# Designing a minibinder for dihydrofolate reductase

Target, dihydrofolate reductase: MPSNTGITATGAIPIRAAIVAMSANRVIGQAGGLPWHYPEDLKRFKRLTLDTTIIMGRRTWESIGSKALPGRQNKVITRTILNHVPCFSSVQAALDSCSGDIWFIGGAQLYIEALKYCNFVDVTWVPDQVEGENLVYFPELDRSLWDAGPRLAFATDPRLACQRFTRR

Starting minibinder: MSEEERAQAELEEDLALAAFYRWENLRILGRTDEQAREKIRARPGFQKATPEQLERIFARLDEMIAASQ

Predicted starting complex, target first:
Amino acid sequence: MPSNTGITATGAIPIRAAIVAMSANRVIGQAGGLPWHYPEDLKRFKRLTLDTTIIMGRRTWESIGSKALPGRQNKVITRTILNHVPCFSSVQAALDSCSGDIWFIGGAQLYIEALKYCNFVDVTWVPDQVEGENLVYFPELDRSLWDAGPRLAFATDPRLACQRFTRR
Amino acid sequence: MSEEERAQAELEEDLALAAFYRWENLRILGRTDEQAREKIRARPGFQKATPEQLERIFARLDEMIAASQ
Repeated sequence: MPSNTGITATGAIPIRAAIVAMSANRVIGQAGGLPWHYPEDLKRFKRLTLDTTIIMGRRTWESIGSKALPGRQNKVITRTILNHVPCFSSVQAALDSCSGDIWFIGGAQLYIEALKYCNFVDVTWVPDQVEGENLVYFPELDRSLWDAGPRLAFATDPRLACQRFTRR
Repeated sequence: MSEEERAQAELEEDLALAAFYRWENLRILGRTDEQAREKIRARPGFQKATPEQLERIFARLDEMIAASQ
């Protein structure tokens, strides 16, 4: 179990979480992009992540235009040196540099590595059925380790639902 | 209502909704209502708000919490 050395000024243990939108069969991407566009999910993502640290893999950094999302600390897991963004060779190294709430925002390889450090997963379920080649998946959550919360429809777009998963 | 007043009301509603989403997640993670509210109030994004704006935002948060019960 990773140690929690990032206690905030309030004395509370910080959030260490993954946030992800996915289809029922856990698709999170296809061939270099997202296979959908849901503005209400993007608004929710922003609302949750502002004033926090977001951690992402290099491909995700490139997919957002290699430009920091404003109002958040941006950190990238990569073995290459990137200009104008802090880079780390491992999830543990990135976490060691953090002192507040943390959201892992993708991609798939990052989620696979990061979930063992997370106490929380925030999922948006999208209605799309995505098939074809070059699909990218969110790792299956082991139900012996994760408790599923209720599925709650978005008030502003009932095609979408959120579901939170907490570490047992 | 002026355009400036409408824009301010929309911003306050957006901040209240952001606070509500965070409150939900903190409550699910086992924080008390008081602990969750304290953490939300300490956000850097609220440092620019006047005391009156914060009162309105948290009153709106109270309504969202009550409606969710």

All structures and binding outcomes here are computed from modelled interfaces, not measured.

## Round 1

Q: Binder Tyr21, in the first helix, rests against target Arg44, Arg47 and Leu48. Is Y21A a predicted improvement or a regression in binding?

A: A large regression, with no reliable pose. Alanine's methyl group probably cannot fill the space that the ring covers.

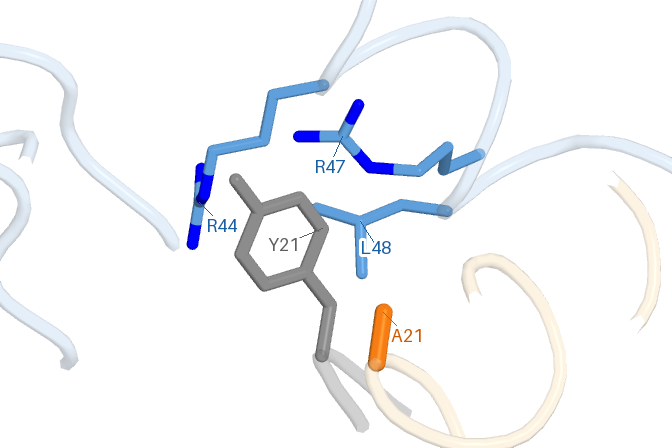
Y21A beside target Arg44, Arg47 and Leu48, with old side chains gray, new ones orange and target residues blue. Only one of the repeated predictions is pictured each time, with dashes for its possible hydrogen bonds; a bond that most other predictions lack is treated as absent in the text.

## Round 2

Q: Binder Asp14 and Glu24 form salt bridges with target Arg47 and Arg164, respectively. Binder Asn25 touches target Phe120 and hydrogen-bonds to Asp122 and Arg164. Does D14E+E24D+N25Q push predicted affinity up or down?

A: Far down, and the binder finds no convincing placement. Each mutation keeps its chemistry but changes length, so reach may matter, though none can be blamed alone.

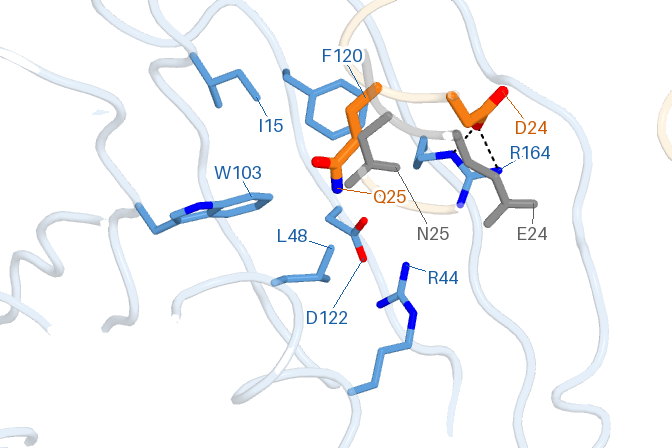
N25Q and E24D near target Phe120, Asp122 and Arg164.

## Round 3

Q: Could E24R, replacing the binder glutamate paired with target Arg164, weaken the predicted interaction?

A: Yes, it likely weakens it greatly, leaving no dependable pose. Two facing arginines would be expected to repel.

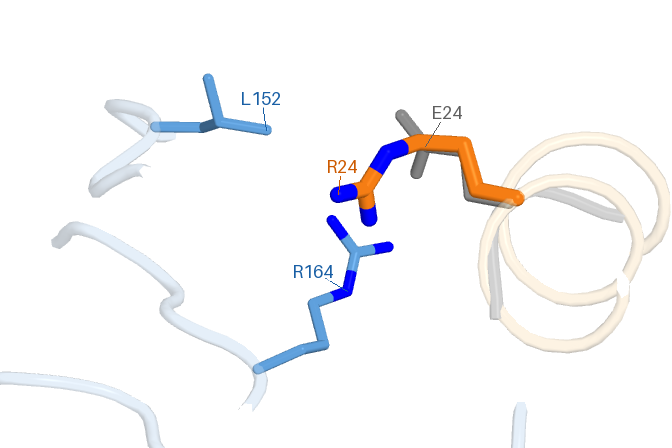
E24R, laid onto the parent's pose, near target Leu152 and Arg164.

## Round 4

Q: Binder Asp14 pairs with target Arg47, binder Asn25 meets target Phe120, Asp122 and Arg164, and binder Ile28 leans on that same Arg164. Is D14N+N25S+I28L a predicted improvement or a regression?

A: An improvement, and it becomes the parent sequence. Binder Asn14 hydrogen-bonds to target Arg47. Binder Ser25 touches target Ile15 and keeps the bond to Arg164, while binder Leu28 reaches target Phe120 and Thr166. Binder Arg22 loses its hold on target Arg47 and Leu48. The helix may sit better against the target's nonpolar strand residues, but the mutations share the credit.

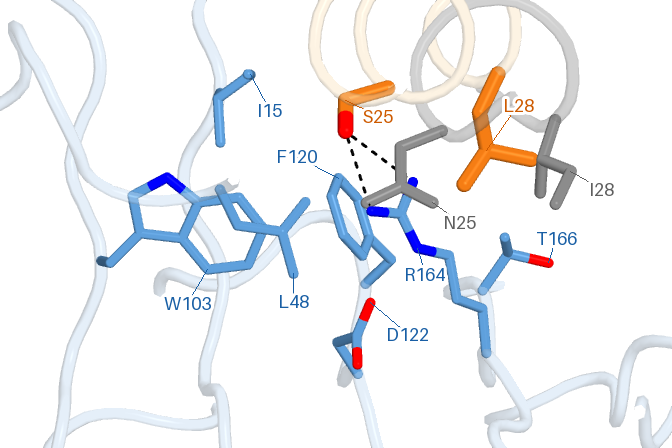
N25S and I28L near target Ile15, Phe120, Arg164 and Thr166.

## Round 5

Q: Binder Asn14 hydrogen-bonds to target Arg47, and binder Ala18 lies against it. Which way does N14Q+A18E move predicted affinity?

A: Sharply down, with no trustworthy pose. Glutamate might seem a natural partner for arginine, but the longer side chains may crowd this spot.

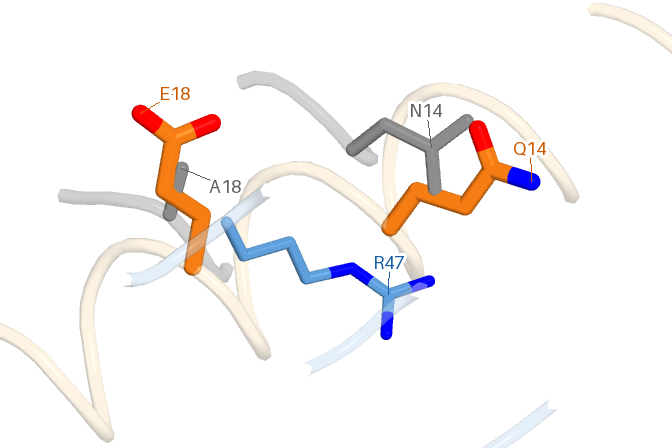
N14Q and A18E beside target Arg47.

## Round 6

Q: Binder Ala18 touches target Arg47, and Gly45, in a binder loop, only grazes target Asp51. Could A18P+G45S weaken the predicted interaction?

A: Unlikely; it should strengthen it, and both mutations are kept. Binder Pro18 contacts target Arg47 and Leu50, and binder Ser45 hydrogen-bonds to target Asp51 through backbone and side chain. Binder Glu13 and Arg22 gain salt bridges to target Arg47 and Asp101, respectively, while binder Asn14 loses its bond. Proline usually strains a helix, so its compact packing, the serine's bonds or both may compensate.

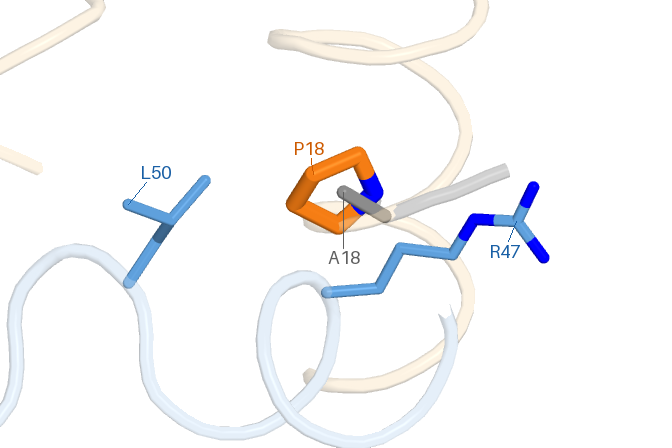
A18P beside target Arg47 and Leu50.

## Round 7

Q: Binder Leu17, in the first helix, lies against target Arg47. Is L17Y a predicted improvement or a regression?

A: A regression. Binder Tyr17 hydrogen-bonds to target Arg44 and touches Arg47 and Leu48. However, binder Tyr21 leaves those arginines for target Trp103, Asp122 and Arg164, and binder Arg22 loses its bond to target Leu50. The new ring seems to displace a useful neighbour.

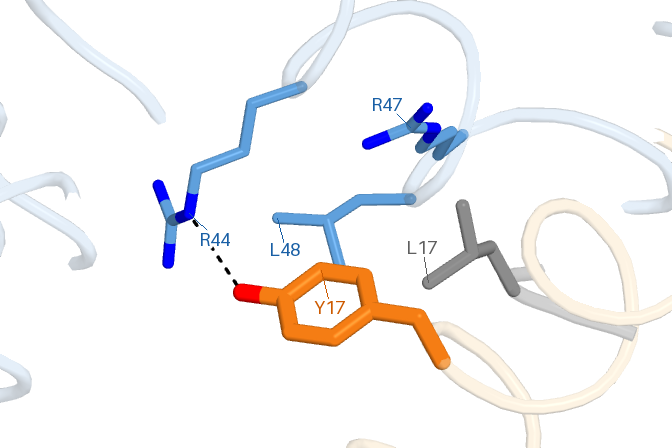
L17Y beside target Arg44, Arg47 and Leu48.

## Round 8

Q: Binder Ser25 touches target Ile15 and hydrogen-bonds to Arg164. Binder Arg43, in a loop, bonds to the backbone of target Leu50 and pairs with Asp51. Does S25E+R43Y send predicted affinity up or down?

A: Far down, without a credible pose. Glutamate brings charge into largely nonpolar surroundings and tyrosine cannot form the salt bridge, so either could be responsible.

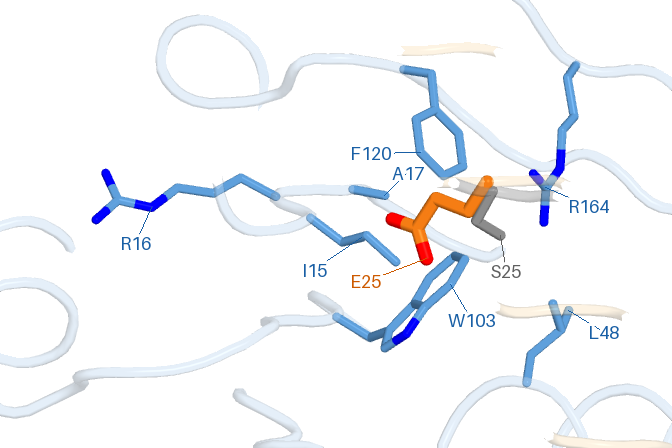
S25E, laid onto the parent's pose, near target Ile15, Trp103, Phe120 and Arg164.

## Round 9

Q: Binder Leu29, late in the first helix, nestles against target Ile15, Asn119 and Phe120. Could L29F weaken the predicted interaction?

A: Yes, it likely weakens it severely, and no reliable pose emerges. Phenylalanine is also hydrophobic, but its rigid ring may not fit this recess.

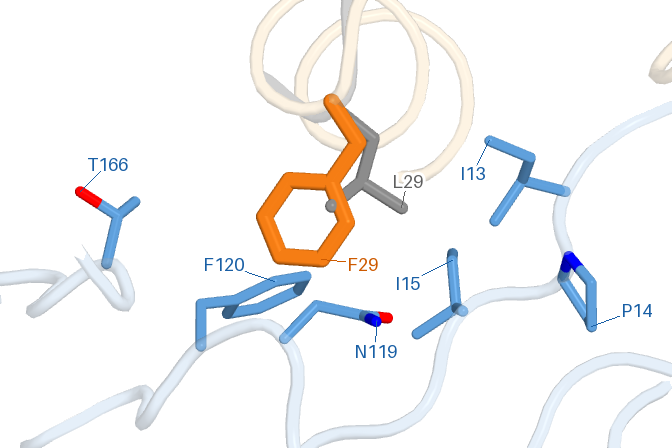
L29F, laid onto the parent's pose, near target Ile15, Asn119 and Phe120.

## Round 10

Q: Binder Arg22, in the first helix, bonds to the backbone of target Leu50 and forms a salt bridge with Asp101. Is R22Y a predicted improvement or a regression?

A: An improvement, so it joins the parent sequence. Binder Tyr22 lies against target Ile15 and Asp101 and hydrogen-bonds to the latter. Binder Leu26 loses target Ile15, and binder Lys39 its salt bridge to target Asp101. Tyrosine probably suits this mixed surface by offering both a nonpolar ring and a hydroxyl.

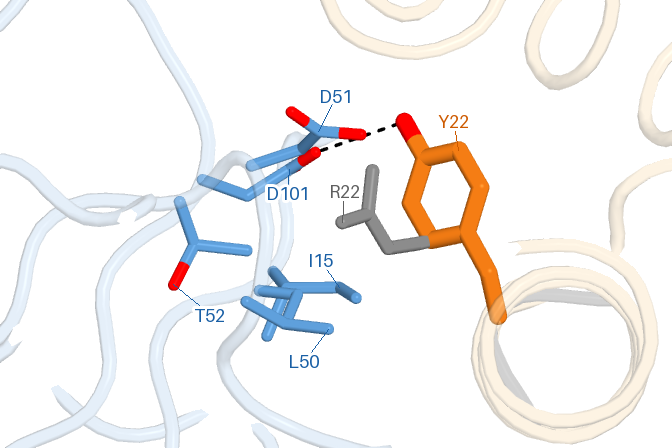
R22Y near target Ile15, Leu50 and Asp101.

## Round 11

Q: Binder Glu24 now just brushes target Arg164, binder Leu28 covers target Phe120, Arg164 and Thr166, and binder Arg43 holds target Leu50 and Asp51. Does E24P+L28P+R43I raise or lower predicted affinity?

A: It lowers it greatly, leaving no convincing placement. Prolines a turn apart probably disrupt the helix, and isoleucine cannot pair with aspartate.

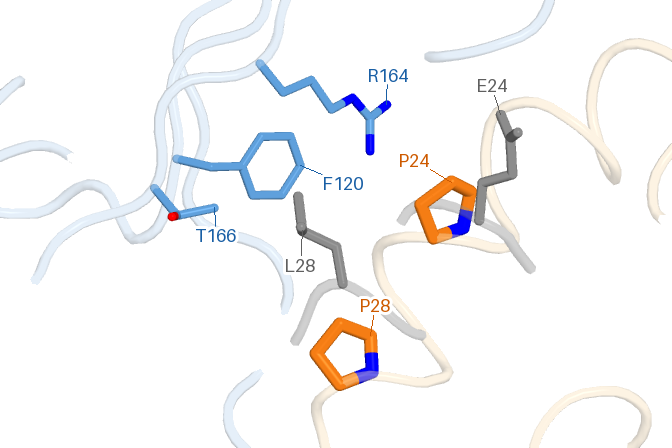
L28P and E24P, laid onto the parent's pose, near target Phe120, Arg164 and Thr166.

## Round 12

Q: Binder Arg43 bonds to the backbone of target Leu50 and forms a salt bridge with Asp51. Could R43K weaken the predicted interaction?

A: Yes, it likely weakens it. Binder Lys43 still meets both residues, but without the salt bridge. Binder Pro18 also loses target Leu50, and binder Ser45 its backbone bond to target Asp51. Arginine's broad, forked tip may engage both partners in a way that lysine's single amine cannot.

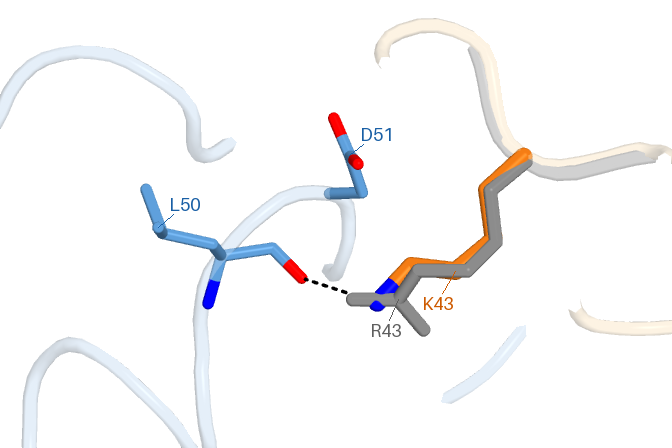
R43K beside target Leu50 and Asp51.

## Round 13

Q: Binder Tyr21 covers target Arg44, Arg47 and Leu48, binder Tyr22 meets target Ile15 and Asp101, and binder Leu26 has no steady partner. Is Y21K+Y22S+L26R a predicted improvement or a regression?

A: A large regression, in a different pose. Binder Lys21 touches target Leu50, binder Ser22 bonds to target Asp51, and binder Arg26 pairs with target Asp51 and Asp101. These new polar links apparently cannot replace the packing of the rings.

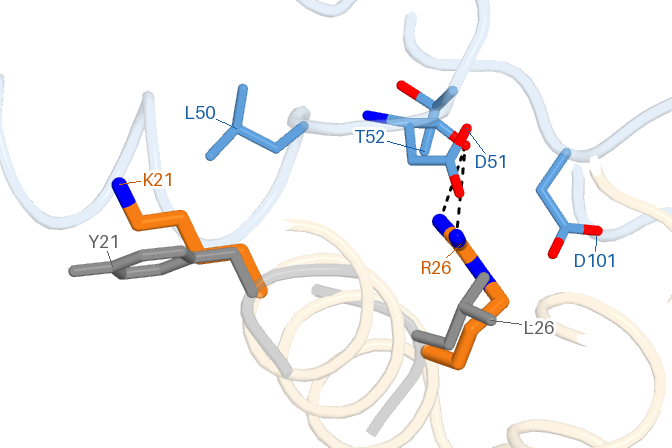
L26R and Y21K near target Leu50, Asp51 and Asp101, with the old binder laid onto the new pose.

## Round 14

Q: Binder Ser25 still meets target Ile15 and Arg164, and binder Arg43 target Leu50 and Asp51. With Tyr22 now in the parent sequence, does S25E+R43Y push predicted affinity up or down?

A: Far down again, with no dependable pose. The misplaced charge and the missing salt bridge remain the likely causes.

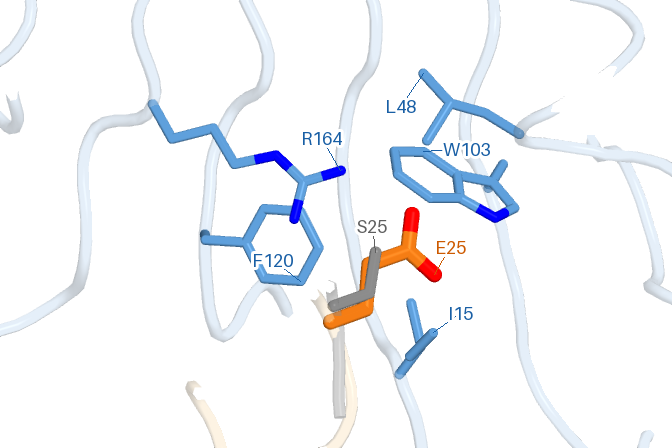
S25E, laid onto the parent's pose, near target Ile15, Leu48, Phe120 and Arg164.

## Round 15

Q: Binder Asn14 skims target Lys46 and Leu50, while binder Ser25 touches target Ile15 and bonds to Arg164. Could N14E+S25I weaken the predicted interaction?

A: Yes, it likely does. Binder Glu14 and Glu24 gain salt bridges to target Lys46 and Arg164, respectively. Binder Ile25 contacts target Ile15, Trp103 and Phe120 but gives up the hydrogen bond. Binder Pro18 loses target Leu50, and binder Leu29 loses target Phe120. The bulkier isoleucine may nudge the helix away, though its effect is not isolated.

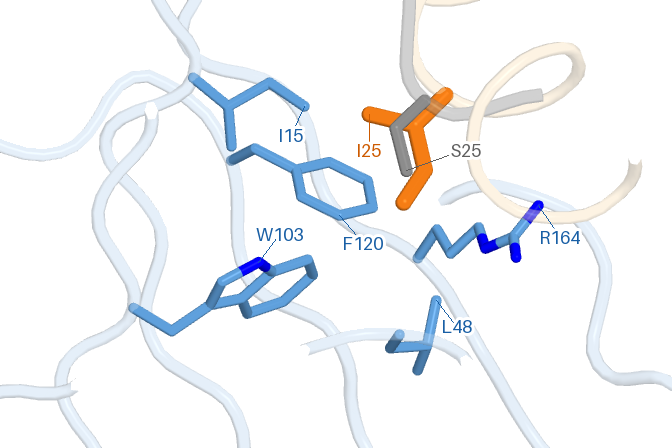
S25I near target Ile15, Trp103, Phe120 and Arg164.

## Round 16

Q: Binder Tyr21 rests on target Arg44, Arg47 and Leu48, binder Leu26 lacks a steady contact, and binder Leu28 spans target Phe120, Arg164 and Thr166. Is Y21M+L26V+L28F a predicted improvement or a regression?

A: A regression. Binder Met21 keeps the tyrosine's partners and binder Val26 reaches target Ile15, but binder Phe28 retains only target Thr166. Binder Tyr22 loses target Asp101, and binder Ser25 loses target Ile15. The combination appears to loosen the fit along the helix.

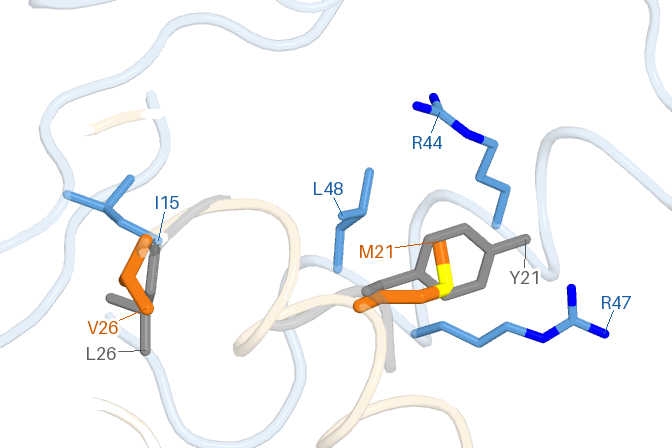
Y21M and L26V near target Ile15, Arg44, Arg47 and Leu48.

## Round 17

Q: Binder Leu29 sits against target Ile15, Asn119 and Phe120, and binder Pro44, in a loop, against target Asp51. Which way does L29D+P44L move predicted affinity?

A: Steeply down, with no credible pose. Burying aspartate against nonpolar residues is probably costly, and losing proline may also slacken the loop.

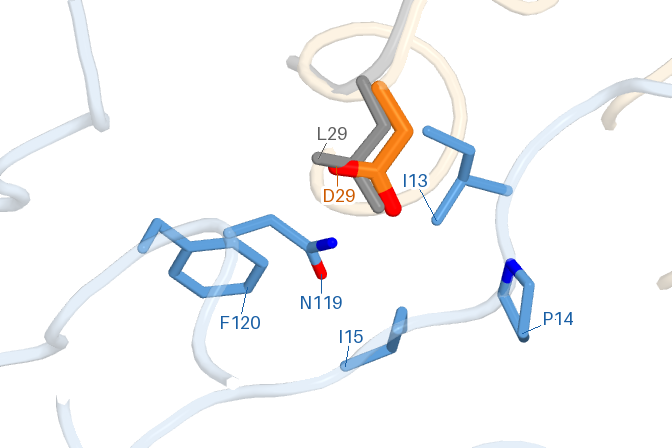
L29D, laid onto the parent's pose, near target Ile15, Asn119 and Phe120.

## Round 18

Q: Binder Pro18 touches target Arg47 and Leu50, binder Leu26 has no lasting partner, and binder Leu29 meets target Ile15, Asn119 and Phe120. Could P18E+L26F+L29V weaken the predicted interaction?

A: Yes, it likely weakens it greatly, and the pose shifts. Binder Glu18 pairs with target Arg47, binder Phe26 touches target Ile15, and binder Val29 trades target Phe120 for Ile13 and Pro14. Binder Glu13, Leu17 and Tyr21 all lose target Arg47, with the tyrosine moving toward target Cys162 and Arg164. The new salt bridge seems a poor exchange for that grip.

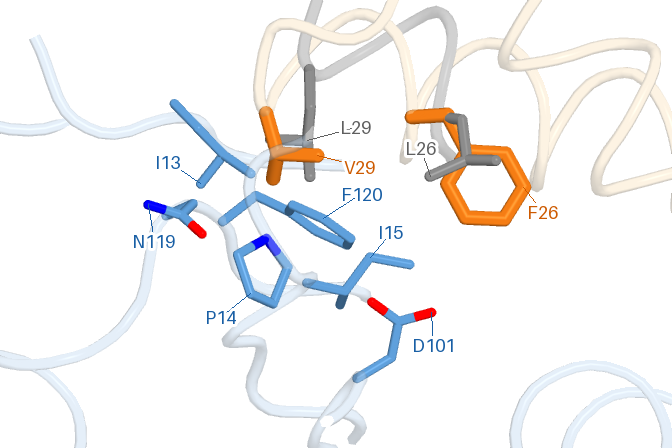
L29V and L26F near target Ile13, Pro14, Ile15, Asn119 and Phe120.

## What this target wants

The best design, from round 10, carries D14N+A18P+R22Y+N25S+I28L+G45S. It has a confidently modelled interface and is predicted to bind far better than the starting binder.

Final sequence: MSEEERAQAELEENLALPAFYYWESLRLLGRTDEQAREKIRARPSFQKATPEQLERIFARLDEMIAASQ

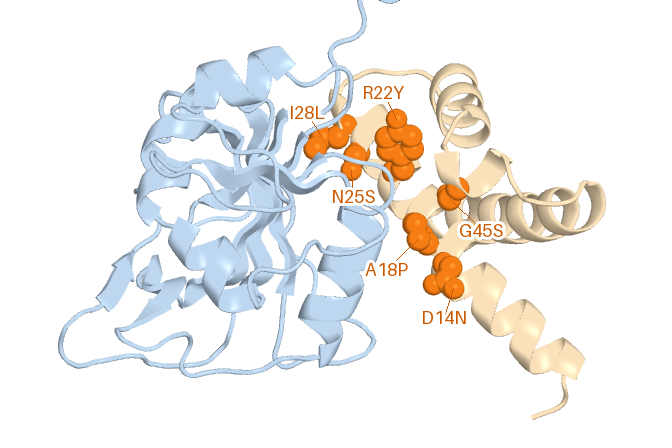
The final complex, with the target pale blue, the binder pale orange and side chains changed from the start as orange spheres.

The predictions favor a closely fitted first helix. Binder Tyr21 provides a broad surface for target Arg44, Arg47 and Leu48, supported at Arg47 by binder Glu13, Leu17 and a compact Pro18. Binder Tyr22 offers a ring to target Ile15 and a hydroxyl to Asp101. A small, polar binder Ser25 bonds to target Arg164, and binder Leu28 and Leu29 supply medium-sized nonpolar side chains around target Phe120.

In the binder's loop, the predictions favor Arg43, Pro44 and Ser45 around target Asp51, with arginine preferred even to lysine.

They disfavor alanine at binder position 21, arginine at 24, tyrosine at 17 and phenylalanine at 29. Glutamate at 18 or 25, aspartate at 29 and prolines at 24 and 28 also look risky, though these appear only in combinations. Here, an added contact or salt bridge tends not to pay when it disturbs the existing fit.